Student: What surface does this minibinder cover on its target, an RNA polymerase sigma-70 factor from Muribaculaceae?

The target sequence: MEANIIYRISQGDEHAFDTLMDVCSPSLYRYALGIVRSREVAEEIVSDVFMEVWKMRGSLLEISSLESWMRKVTYCKAVTALRHDYSCPEGVSIDDIVNFNIDTAPSPDEEIISREDASLLNQAIQSLPEKCRHVFYLAKIDCMPYKEIALMLGITVATVSYHVGYAMDALRRVLRHD

The starting binder: MSIREKRKKELIESIKKRYDDEKAEIFEDAFELLSNAKEDDLKSVIKSVQERFPENGIGDNVFLYFLIIVLVLRD

In silico complex, binder last:
Amino acid sequence: MEANIIYRISQGDEHAFDTLMDVCSPSLYRYALGIVRSREVAEEIVSDVFMEVWKMRGSLLEISSLESWMRKVTYCKAVTALRHDYSCPEGVSIDDIVNFNIDTAPSPDEEIISREDASLLNQAIQSLPEKCRHVFYLAKIDCMPYKEIALMLGITVATVSYHVGYAMDALRRVLRHD
Amino acid sequence: MSIREKRKKELIESIKKRYDDEKAEIFEDAFELLSNAKEDDLKSVIKSVQERFPENGIGDNVFLYFLIIVLVLRD
């Protein structure tokens, strides 16, 4: 993300803010959707994240990674939304309600590989442990630095690296057929 | 030819069998951009490629699916 855009937003430049929203909304939406599984709720979360960015615009230059910050805020809002939607008591663990989803099931007319291979790939993704699938998404799809993932999820960088390696190995075995 | 290059060819051939020339070209261009991108550039390349898919009637879940395949193959 360009430091110039962040500076301009901090000065109240609405065009720079619109640019940030256009650039970042698709990835934040996809991430939120993977957690809440509702298009409407995911859209609300992304809107709320950008409202917070605008509200704190005077302090944006103090944030080392605005993109990582927005991911963390998206995650926190999505977890809050899950707790409300499931009417979960405050004592219920995040691990019990979060099941991060990567939707890779194209309709029949949208296939890019054989139906059999697509089923094997989807099965491999869905068979990943939830935390592994979540970390894989953040690291490989969102290209979030390992240190920022570790901070966001409250785990070590070594654990992030382990999850990424596990996921890549599992998916590679499916895609490598002799 | 390496195993990676063989798998890459198989993907492109499979796409060409399933999509018209115009859409197949979108996938081919995206494939080349993603495969050749340096790690530092990958995030911006992904965003650029993603914008092309809905403009050409290719769904977001298809893009994600394609992206996962390409990222695994390039590793």

Tutor: The binder's fourth helix lies along a hydrophobic stretch that includes target I112, I113, L121, F136, I141 and L175. Charged target residues such as R30, E67, E110 and R172 surround it. All structures and binding outcomes here are computed, not measured.

Student: Take the mutant I3F/N61P. Binder I3, in the first helix, has no steady partner, while N61, early in the fourth, hydrogen-bonds to the backbone of target A105.

Tutor: It is predicted to bind more weakly. F3 reaches target L175 and R176, and P61 rests against D103 and T104. Proline cannot donate the old hydrogen bond, but either edit could be responsible. The start remains the current lead.

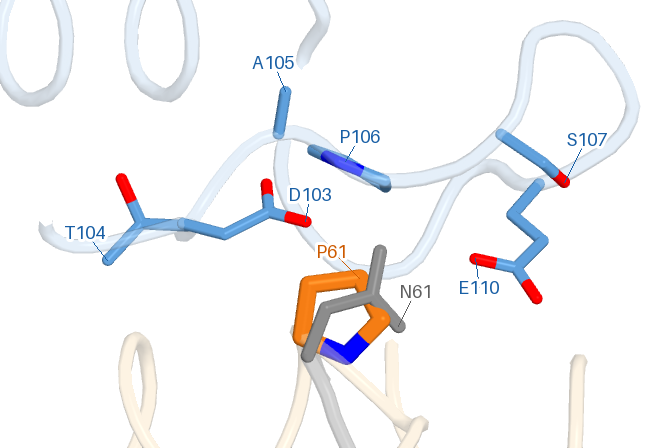
N61P beside target D103, T104 and A105, with the old side chain gray, the new one orange and target residues blue. Throughout, dashed lines are the polar contacts of just the one model drawn; the text counts only contacts that most of the models share.

Student: What about R4D/E10S in the first helix? R4 sits near the like charge of target R176, and E10 has no lasting contact.

Tutor: Predicted binding is essentially unchanged, so neither edit is kept. D4 forms a salt bridge with target R176 and S10 stays free. Binder S14 and Y19 lose hydrogen bonds to the target backbone, perhaps offsetting the better charge match.

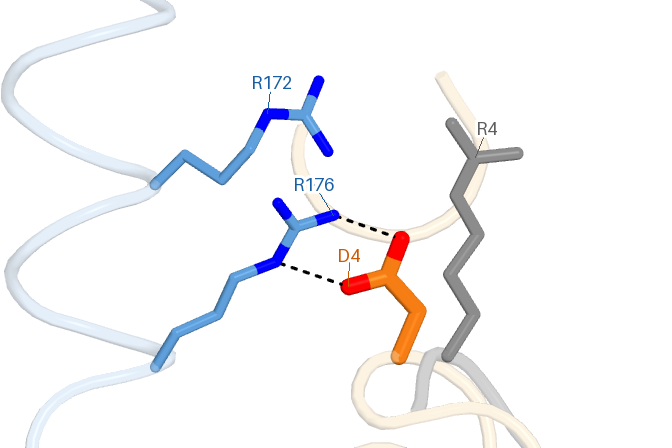
R4D with target R172 and R176.

Student: And L67M/D75M? L67, in the fourth helix, leans on target I141. The terminal D75 touches target M168 and pairs with R172.

Tutor: That gives a large predicted loss. M67 only grazes target I141, and M75 lies against M168 and R172 without the salt bridge. Looser packing or the lost charge pair could each explain it.

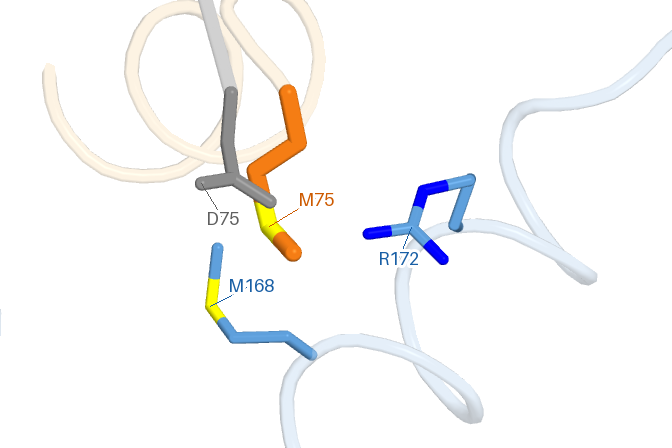
D75M with target M168 and R172.

Student: Next is S14N/G59S/N61P/V72L. S14 hydrogen-bonds to target I112's backbone, and N61 to A105's. G59, in a loop, brushes target E110, and V72, ending the fourth helix, meets M168, L171, R172 and L175.

Tutor: The modelled interface improves, making this the current lead. N14 touches target I113, S59 hydrogen-bonds to E110, and P61 meets D103. L72 keeps valine's partners and adds backbone hydrogen bonds with target R172 and R176. Leucine may fill that patch better and serine supplies a hydroxyl, but no edit is isolated. N61P has appeared in both a loss and a gain.

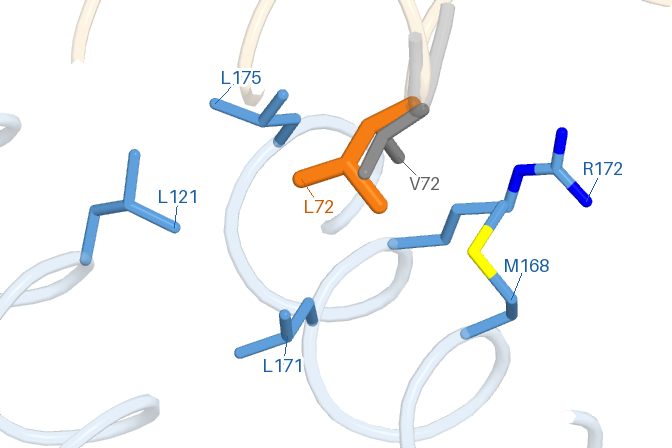
V72L among target M168, L171, R172 and L175.

Student: How does Y19F/L42K/V62I/L71R fare? Y19, in a loop, skims target I112, and L42, in the third helix, skims C143. In the fourth, V62 contacts target P106 and E110, and L71 contacts K140.

Tutor: Predicted binding is sharply reduced, and the binder docks differently. R71 now forms salt bridges with target D18 and D22, while F19, K42 and I62 hold no steady contacts. New positive charges near target K140 may disfavor the original placement.

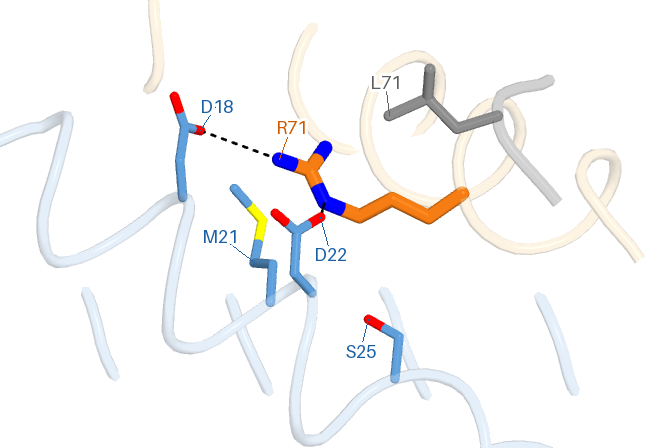
L71R near target D18, M21 and D22, with the old binder overlaid on the mutant's pose.

Student: Consider L42M/L64I. L42 just reaches target C143, and L64, in the fourth helix, lies against R30.

Tutor: The prediction is about level, and the current lead stands. M42 remains marginal, while I64 touches target R30 and I141. Both swaps preserve hydrophobic character, which probably explains the tolerance.

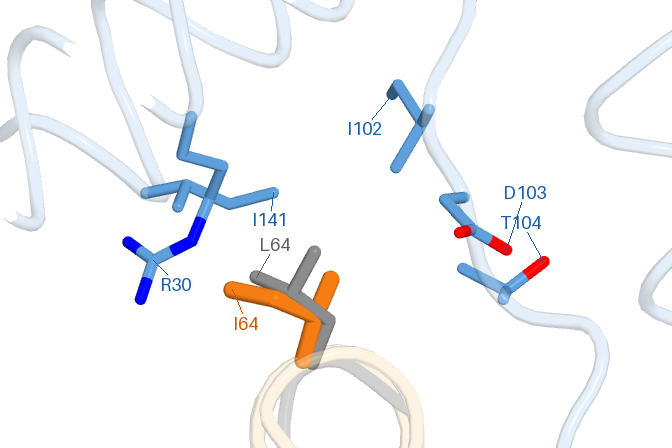
L64I with target R30, I102 and I141.

Student: Then Y19R/V62A/L71Y/L72I? Y19 brushes target I112, V62 meets P106 and E110, L71 meets K140, and L72 covers the patch from M168 to L175.

Tutor: This mutant is predicted to bind much more weakly. R19 finds no partner and A62 loses target P106, though Y71 and I72 keep similar packing. Binder K43 and K47 also lose their salt bridges to target E67. Those losses plausibly matter, but I cannot assign them to one edit.

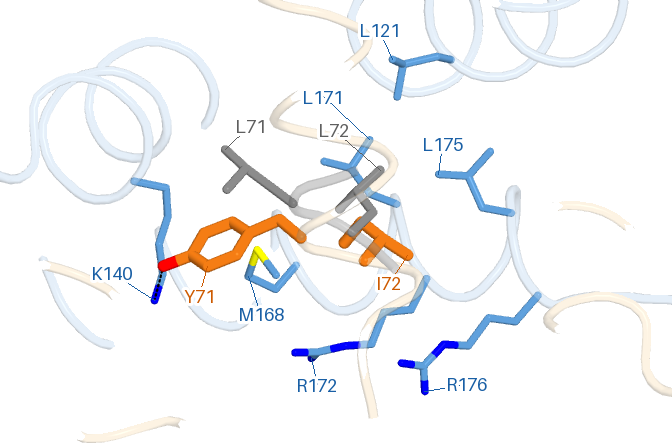
L72I and L71Y with target K140, M168, L171, R172 and L175.

Student: What of F27S/L64H/I69M/D75G? F27, in the second helix, and D75 have no steady contacts in the current lead. L64 touches target R30, and I69, also in the fourth helix, touches I113, L121 and L175.

Tutor: The modelled interface deteriorates badly, with no reliable placement from which to read contacts. A more polar residue at 64 or a flexible one at 69 may upset the hydrophobic face, and losing F27 could weaken the binder's own fold.

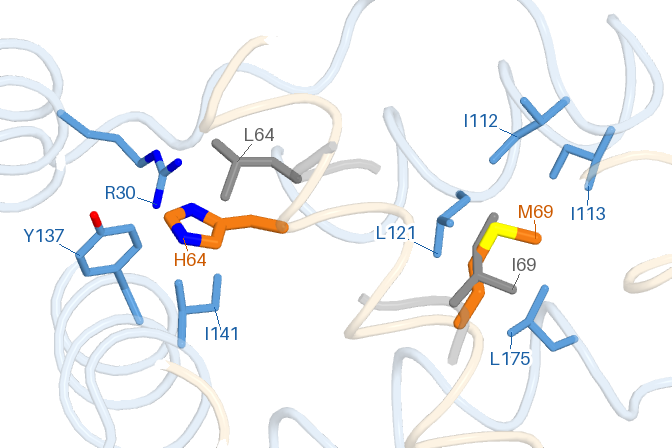
L64H and I69M, superimposed on the current lead's pose, near target R30, I113, L121 and I141.

Student: Now K43F/I68L. K43, in the third helix, pairs with target E67 and touches C143. I68, midway along the fourth, contacts target F136 and I141.

Tutor: The predicted loss is large. F43 retains target C143 but cannot form the salt bridge, and L68 trades I141 for L121. Binder E39 also loses its pairing with target K140. Either the missing charge pairs or leucine's different branching may be costly.

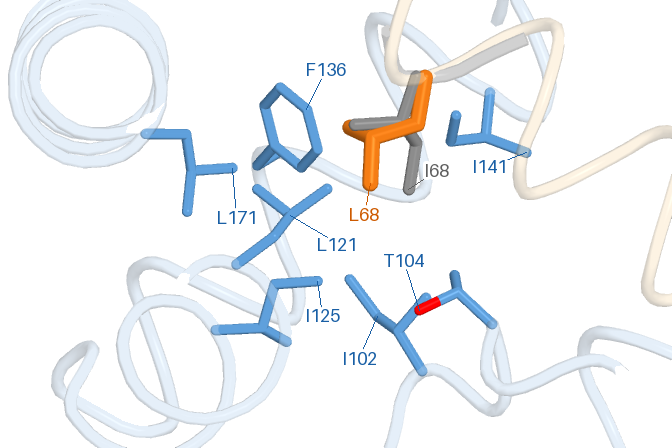
I68L among target L121, F136 and I141.

Student: What happens with I3F/K6M/L11F/Q50D? In the first helix, I3 touches target R176 and D178, K6 is free, and L11 grazes I113. Q50, in the third, grazes target P26 and R30.

Tutor: Predicted binding is greatly reduced. F3 meets target L175 and R176, while M6 and F11 make no stable contact. D50 gains a salt bridge to target R30 as binder D60 loses its own, so the acids may be competing. I3F has now accompanied two losses, though never alone.

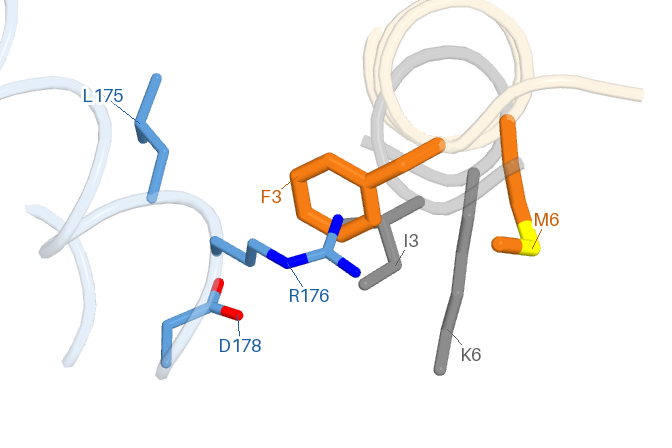
I3F and K6M with target L175, R176 and D178.

Student: And S59E/L64E? S59 hydrogen-bonds to target E110, and L64 rests on R30.

Tutor: It is predicted to bind far more weakly, and no dependable pose emerges. E59 would probably repel target E110. E64 might seem suited to target R30, but it would also bring charge beside the hydrophobic I141.

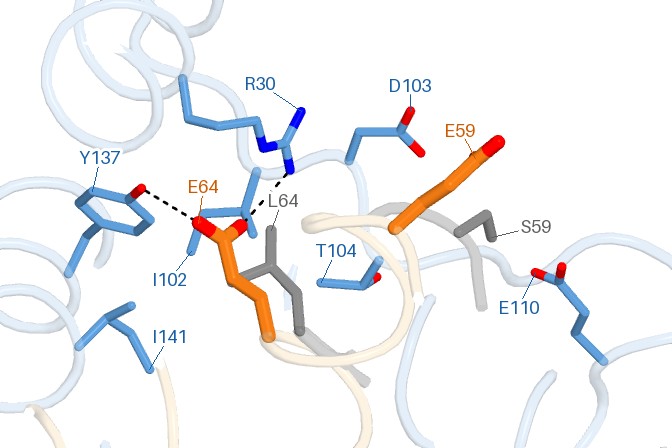
L64E and S59E near target R30, E110 and I141.

Student: How about R18N/Y65L? R18, in the first helix, forms a salt bridge with target E111. Y65, in the fourth, contacts target T104, I113, A118 and L121, hydrogen-bonding to A118's backbone.

Tutor: This is a predicted gain, and it becomes the current lead. N18 hydrogen-bonds to the backbone of target E111, and L65 nestles among T104, P106, I112 and L121. The smaller leucine may let the target's loop settle closer, though N18 could equally contribute. The pair outweighs the lost salt bridge and tyrosine hydrogen bond.

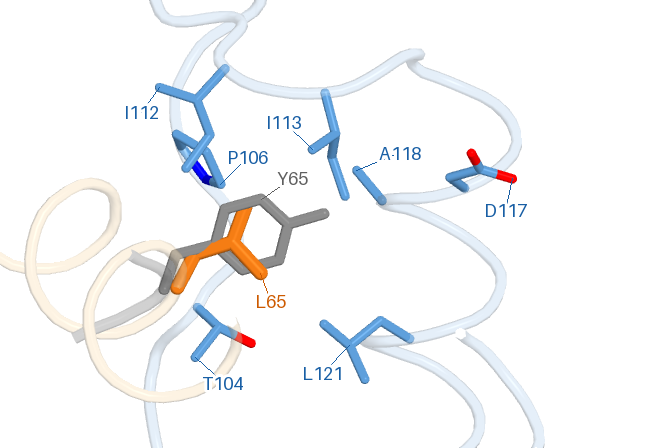
Y65L among target T104, P106, I112 and L121.

Student: Does L42M/L64I behave differently on this background? L42 still skims target C143, and L64 now contacts both R30 and I141.

Tutor: Predicted binding is again unchanged, so the leucines stay. M42 hardly engages, and I64 adds target T104, while binder L65 loses target L121. Either aliphatic shape seems acceptable at 64.

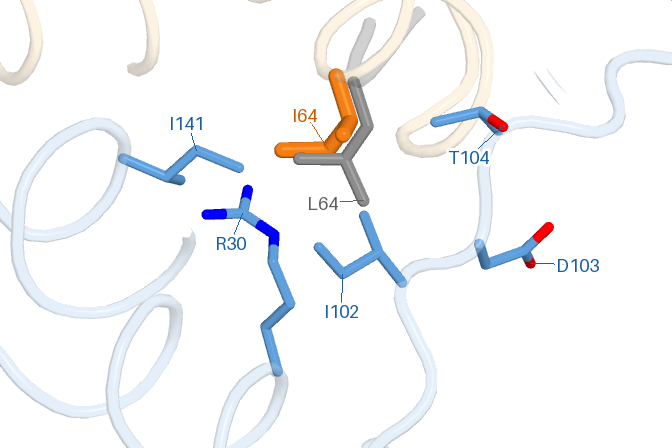
L64I with target R30, T104 and I141.

Student: What about L11I/Y19F? L11 now touches target I112. Y19 lies against target E110 and I112 and hydrogen-bonds to E110's backbone.

Tutor: The modelled interface is neither better nor worse, and the current lead holds. I11 shifts to target I113, and F19 keeps tyrosine's packing without the hydrogen bond. The hydroxyl therefore looks dispensable here.

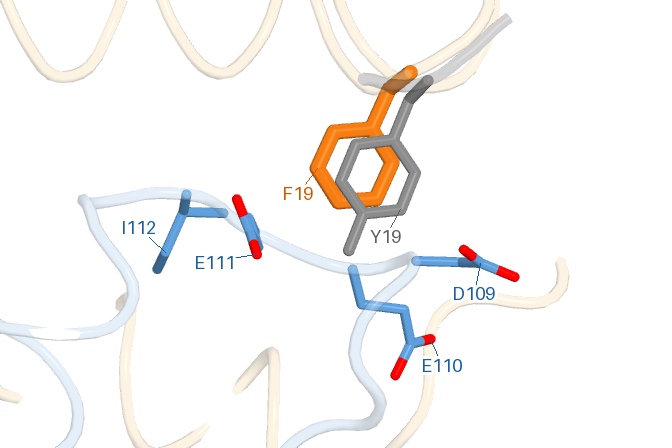
Y19F with target E110, E111 and I112.

Student: Take F63Y/I68M/I69A/R74A. In the fourth helix, F63 contacts target R30, I68 contacts F136 and I141, and I69 contacts I113 and L121. Just beyond, R74 makes a backbone hydrogen bond with target R172.

Tutor: A large predicted loss follows, and the binder's position is too uncertain to give contacts. Alanine at 69 probably leaves a gap, and methionine at 68 may fit less snugly, but the four edits cannot be separated.

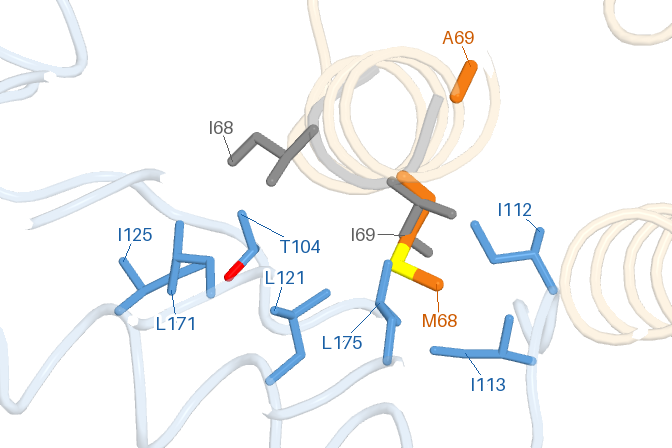
I68M and I69A, superimposed on the current lead's pose, near target I113, L121 and I125.

Student: Which design comes out best overall?

Tutor: The one carrying S14N/R18N/G59S/N61P/Y65L/V72L. It has a confidently modelled interface and is predicted to bind much more tightly than the start.

Its sequence: MSIREKRKKELIENIKKNYDDEKAEIFEDAFELLSNAKEDDLKSVIKSVQERFPENGISDPVFLLFLIIVLLLRD

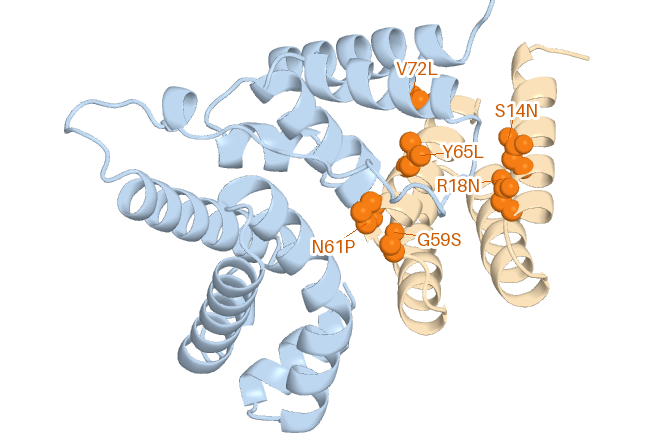
The final complex, with the target pale blue, the binder pale orange and side chains that differ from the start as orange spheres.

Student: So what does this target want from a binder?

Tutor: The predictions favor an aliphatic face on the fourth helix. That means leucine or isoleucine at 64 against target R30 and I141, and leucine at 65 against target P106, I112 and L121. Binder I68 covers target F136 and I141, I69 covers I113 and L121, and L72 fills the patch of M168, L171 and L175. Binder V62, L67 and L71 flank them.

Around that face, they favor an aromatic ring at 19 over target I112, binder N18 and S59 hydrogen-bonding to target E111 and E110, binder K43 and K47 pairing with target E67, and binder D60 with target R30.

They disfavor mutants that put polar or charged residues at 64 or 71, replace I68 or I69, remove K43, or face target E110 with an acid at 59, although each such edit came with others. An added salt bridge is not enough to ensure a predicted gain.